User: The target is a 3'-5' exoribonuclease from Aeromonas.

Target sequence: MQSGNQVSHYPRHPTVTPCVAPLDIETLAKTVDAVIATIALVARNVVTKEVLGEFYVRVNLEQPGRVTDEETLSFWHGQRESNPEAWGEVFGYSDDRIQLVDALIGLKSFIEDIERSTGMCVEVMGNGPEFDNTILTHASQQLGLGDLWHFRRNESMRTVVWMGRLLLGVDPKYQVPFIGVPHHALHDARHEGCTITEIVQAFIHALPTPGHE

Starting minibinder: GNLQRVRALRAQVQRLIREVDAMPDTSYTRKLRQFLDAALLILNFLVAEAEEVEQAAANGDDPDDVEDGQGQAAFNIWFMTIMVNLIQEKVDAG

Advisor: Every structure and every effect on binding here is a model's prediction, with no experiment behind it.

User: The first trial changes R to L at position 5 of the binder. What happens?

Advisor: It underperforms the starting design in silico. R5, in the binder's first helix, lies near the target's R152, another positive charge. Leucine removes that pairing but finds no lasting contact of its own, while the binder's W78 picks up the target's M125. Relieving a like-charge pairing would normally help, so the contacts don't explain the loss. The starting design remains the running best.

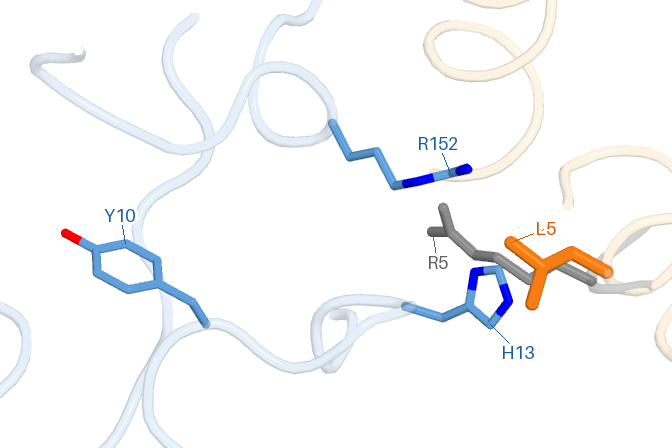
R to L at binder position 5, with target residues Y10, H13 and R152; in the close-ups the old side chain is gray, the new one orange and the target's residues blue. Each close-up shows one of several predicted models, with close polar atoms joined by dashes; the text follows the consensus of the predictions, so the two can differ.

User: What about I to R at position 87?

Advisor: This is predicted to weaken binding greatly, and I87 stays. The isoleucine, in the third helix, rests against the target's F203. With arginine, the model cannot place the binder reliably. A long, charged side chain is probably a poor substitute for a compact hydrophobic one beside that aromatic ring.

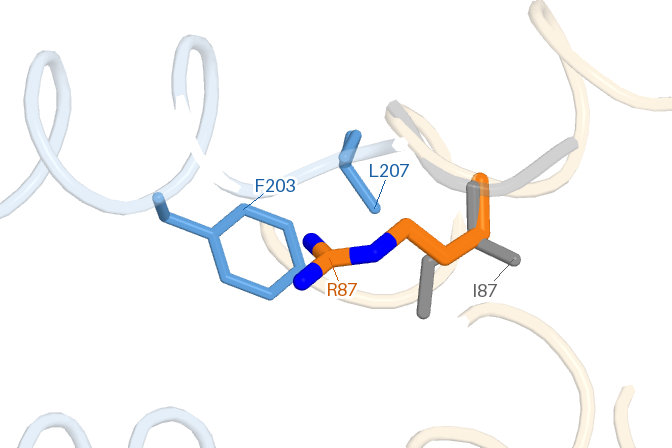
I to R at binder position 87, laid onto the earlier design's pose, with target residues F203 and L207.

User: How does K to Y at position 90 fare?

Advisor: It scores far below the running best and is dropped. K90, near the end of the third helix, lies along the target's L207 and P208 and hydrogen bonds to the backbone of P208. Lysine suits such a spot, with a flexible hydrocarbon stem for packing and an amine at the tip. The tyrosine variant has no dependable placement, perhaps because a rigid ring cannot do both jobs.

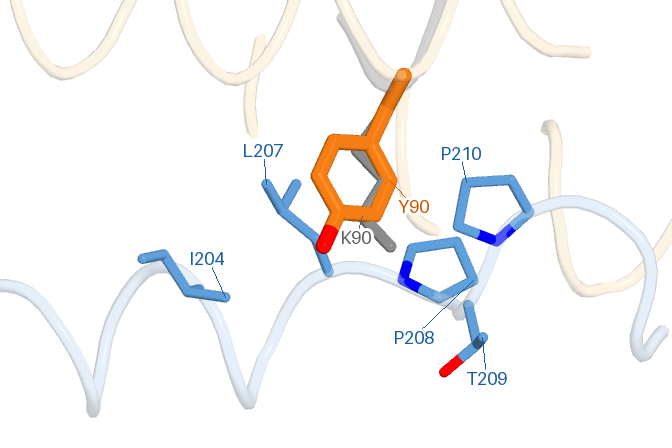
K to Y at binder position 90, with target residues I204, L207, P208, T209 and P210.

User: And E to Y at position 67?

Advisor: By the model, this variant is less likely to bind, so E67 is retained. The glutamate, in the third helix, only grazes the target's F151. An aromatic neighbor could in principle suit that ring, but with tyrosine the predicted arrangement of the complex becomes uncertain. So faint an original contact does little to explain why.

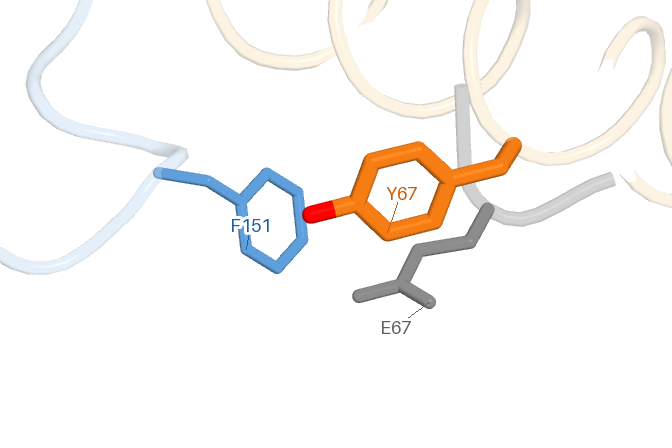
E to Y at binder position 67, with target residue F151.

User: What does F to Q at position 35 do?

Advisor: It is predicted to be very harmful. F35 projects from the second helix into a hydrophobic patch formed by the target's F203, A206 and L207. Glutamine is smaller and polar, and the model finds no convincing fit for the variant. The patch probably needs a broad nonpolar surface to cover it, so the phenylalanine stays.

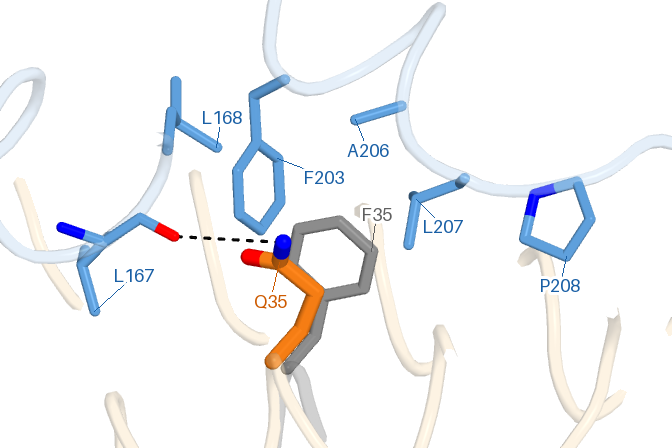
F to Q at binder position 35, with target residues L167, F203, A206, L207 and P208.

User: Next is S to R at position 27.

Advisor: The variant scores about level with the running best. S27, in the second helix, brushes E213 at the target's C-terminus, and arginine does no more than that. The opposite charges could attract, but no salt bridge appears, possibly because a chain end is mobile and exposed to water. The substitution is not carried forward.

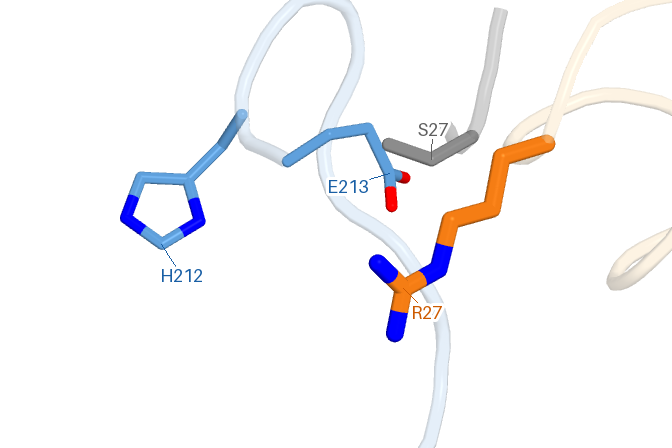
S to R at binder position 27, with target residues H212 and E213.

User: What happens with K to V at position 90?

Advisor: Predicted binding is much weaker, and K90 stays. Valine is short and has no side-chain donor for the hydrogen bond to the target's P208, and the binder's position again becomes unclear. Since both a large ring and a small branched group do badly, the likely requirement is lysine's combination of reach, flexibility and a polar tip.

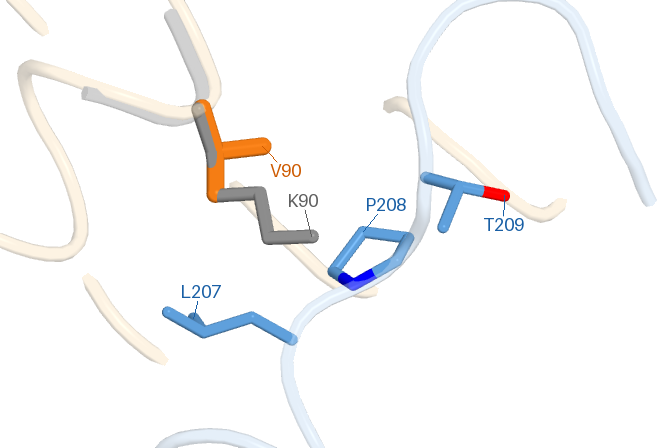
K to V at binder position 90, with target residues L207, P208 and T209.

User: How about D to Y at position 68?

Advisor: This outperforms the running best in silico and takes its place. D68, in the third helix, has no consistent partner on the target, whereas tyrosine just reaches the target's E130. Elsewhere, the binder's I42 gains contact with the target's M163, W78 with V46, and F79 with G164. The benefit may come from removing a negative charge near E130, or from closer seating across the interface, since the ring's own contact is light.

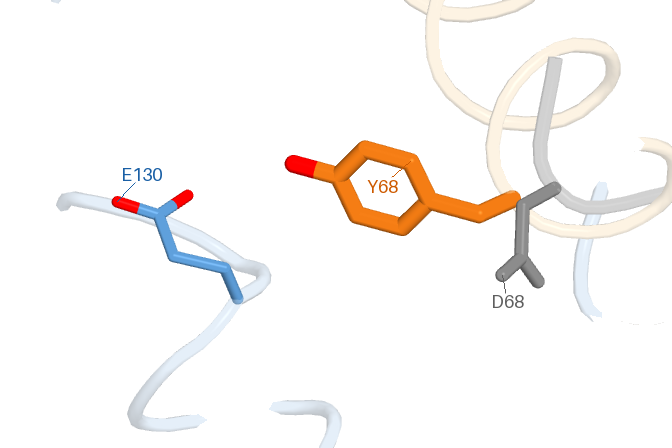
D to Y at binder position 68, with target residue E130.

User: With Y68 in place, what does Y to L at position 28 do?

Advisor: It underperforms by a wide margin in silico, so Y28 is kept. This tyrosine in the second helix lies against P208, T209 and P210 in the target's tail. Aromatic rings stack well on prolines, and leucine offers neither the flat face nor the same reach. That plausibly explains why the model no longer settles on a binding position.

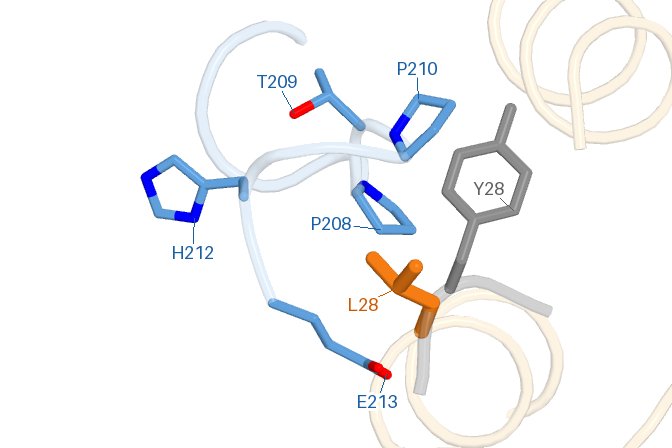
Y to L at binder position 28, with target residues P208, T209, P210, H212 and E213.

User: And I to P at position 82?

Advisor: The model makes this variant far less likely to bind, and it is discarded. I82 sits within the third helix and nestles against the target's V16 and P18. With proline there is no trustworthy predicted complex. Proline has less reach and lacks the backbone NH that a helix needs, so it may both remove packing and distort the helix that carries much of the interface.

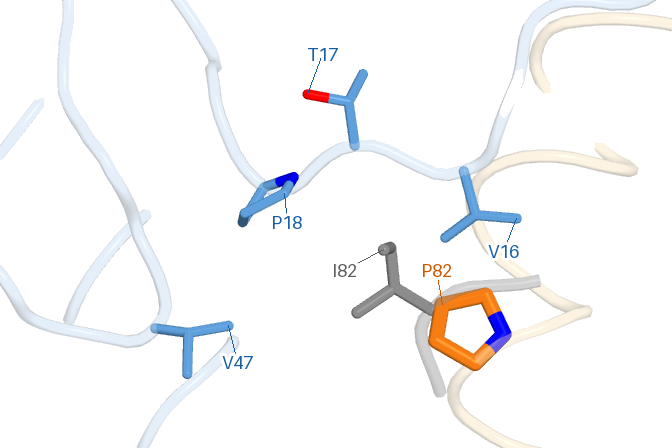
I to P at binder position 82, with target residues V16, T17, P18 and V47.

User: What comes of I to L at position 87?

Advisor: It scores far below the running best, so I87 stays. Leucine still meets the target's F203 and also reaches L207. However, the binder's A38 loses the target's L167, I42 loses M163, and F79 loses G164. Moving the side chain's branch point may nudge the binder off its seat. Taken with the arginine result, this suggests that the position depends on isoleucine's shape as well as its hydrophobicity.

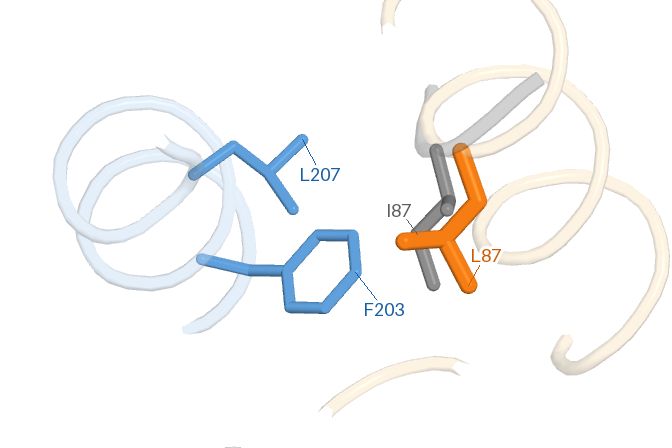
I to L at binder position 87, with target residues F203 and L207.

User: What about G to A at position 69?

Advisor: This is predicted to strengthen binding, and the variant becomes the running best, carrying Y68 and A69. Neither glycine nor alanine makes a persistent target contact from this spot in the third helix. Further along, the binder's F75 shifts from the target's P129, N154 and S156 toward V20 and M125, and the binder's M83 gains the target's V200. Alanine favors a helix more than glycine does, so the effect is probably indirect, through a steadier helix presenting its hydrophobic face.

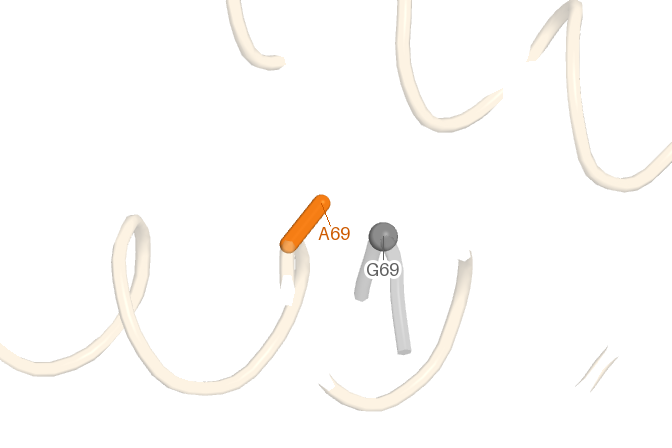
G to A at binder position 69, with no target residue close enough to be drawn.

User: How does E to K at position 19 turn out?

Advisor: It is predicted to be harmless, though no improvement, and E19 stays. The glutamate, in the first helix, leans on the target's Y10, while lysine has no regular partner. Reversing the charge and losing that contact make little difference, which suggests a peripheral position.

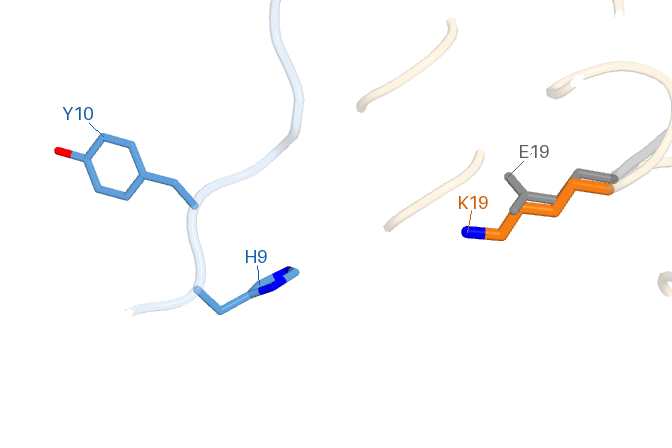
E to K at binder position 19, with target residues H9 and Y10.

User: And Q to Y at position 12?

Advisor: This one scores above the running best and is carried forward alongside Y68 and A69. Q12, in the first helix, only skims the target's P11 and H13. Tyrosine settles against the target's R12 and H13, whose flat side-chain groups make good partners for an aromatic ring. Meanwhile, the binder's Y68 moves from the target's E130 to P129, Q72 forms a hydrogen bond to T159, and N85 meets T15. A firmer hold on the target's N-terminal stretch probably contributes, along with these adjustments.

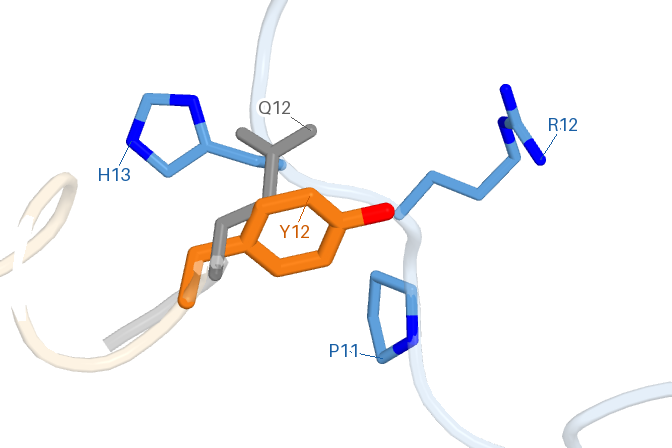
Q to Y at binder position 12, with target residues P11, R12 and H13.

User: What does K to R at position 31 do?

Advisor: Predicted binding is essentially unchanged, and K31 is kept. From the second helix, lysine and arginine both rest against the target's P208. Each has a long stem and a positive tip, which seems to make them interchangeable here.

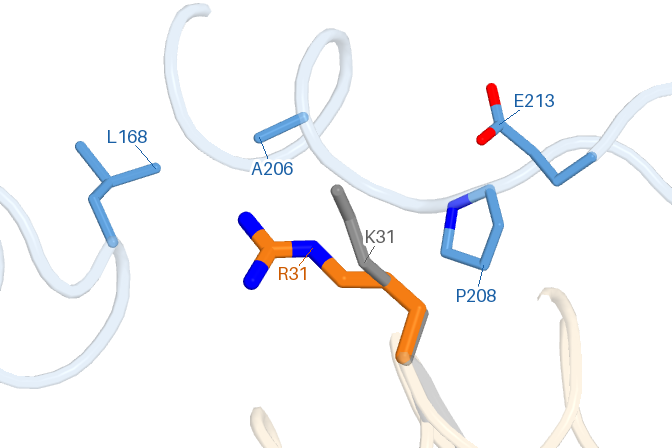
K to R at binder position 31, with target residues L168, A206, P208 and E213.

User: Which design is best overall?

Advisor: It is the one combining D to Y at position 68, G to A at position 69 and Q to Y at position 12. It far outperforms the starting design in silico, and the model is confident of its interface.

Final sequence: GNLQRVRALRAYVQRLIREVDAMPDTSYTRKLRQFLDAALLILNFLVAEAEEVEQAAANGDDPDDVEYAQGQAAFNIWFMTIMVNLIQEKVDAG

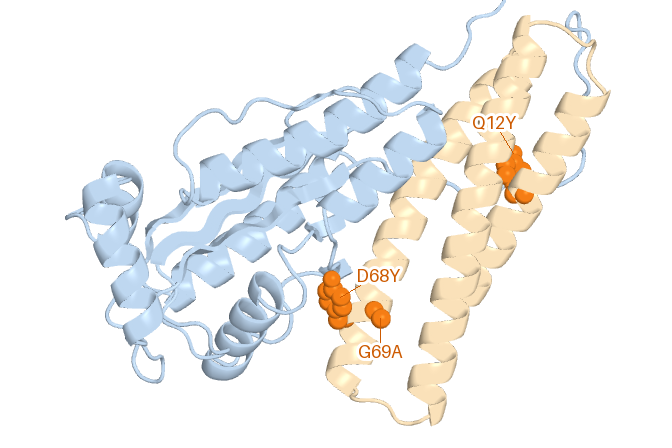
The whole final complex, with the target pale blue, the binder pale orange and the side chains that differ from the start as orange spheres.

User: What does this target want from a binder?

Advisor: The predictions favor a hydrophobic core supplied by the second and third helices. The binder's F35 and I87 cover the target's surface around F203, with a large nonpolar ring favored at 35 and isoleucine specifically at 87. I82 meets the target's V16 and P18. The binder's I42, F75, W78, F79, M80, M83 and L86 extend this core over target residues including V20, M125, M163, L167 and I204, although no trial changes them.

At the target's tail, the predictions favor an aromatic ring at binder position 28 against the prolines, and lysine at 90 to hydrogen bond to the backbone of P208. At the edges, they favor tyrosine at 12 against the target's R12 and H13, and tyrosine at 68, which ends up against the target's G128, P129 and N154. Alanine at 69 probably supports the helix.

Binder positions 19, 27 and 31 tolerate the positively charged replacements tried, without predicted gain. The model disfavors polar or charged side chains at 35 and 87, proline at 82, leucine at 5, 28 or 87, tyrosine at 67, and tyrosine or valine at 90. Its gains come from positions that start with little or no target contact, while the well-packed positions tested are best left as they are.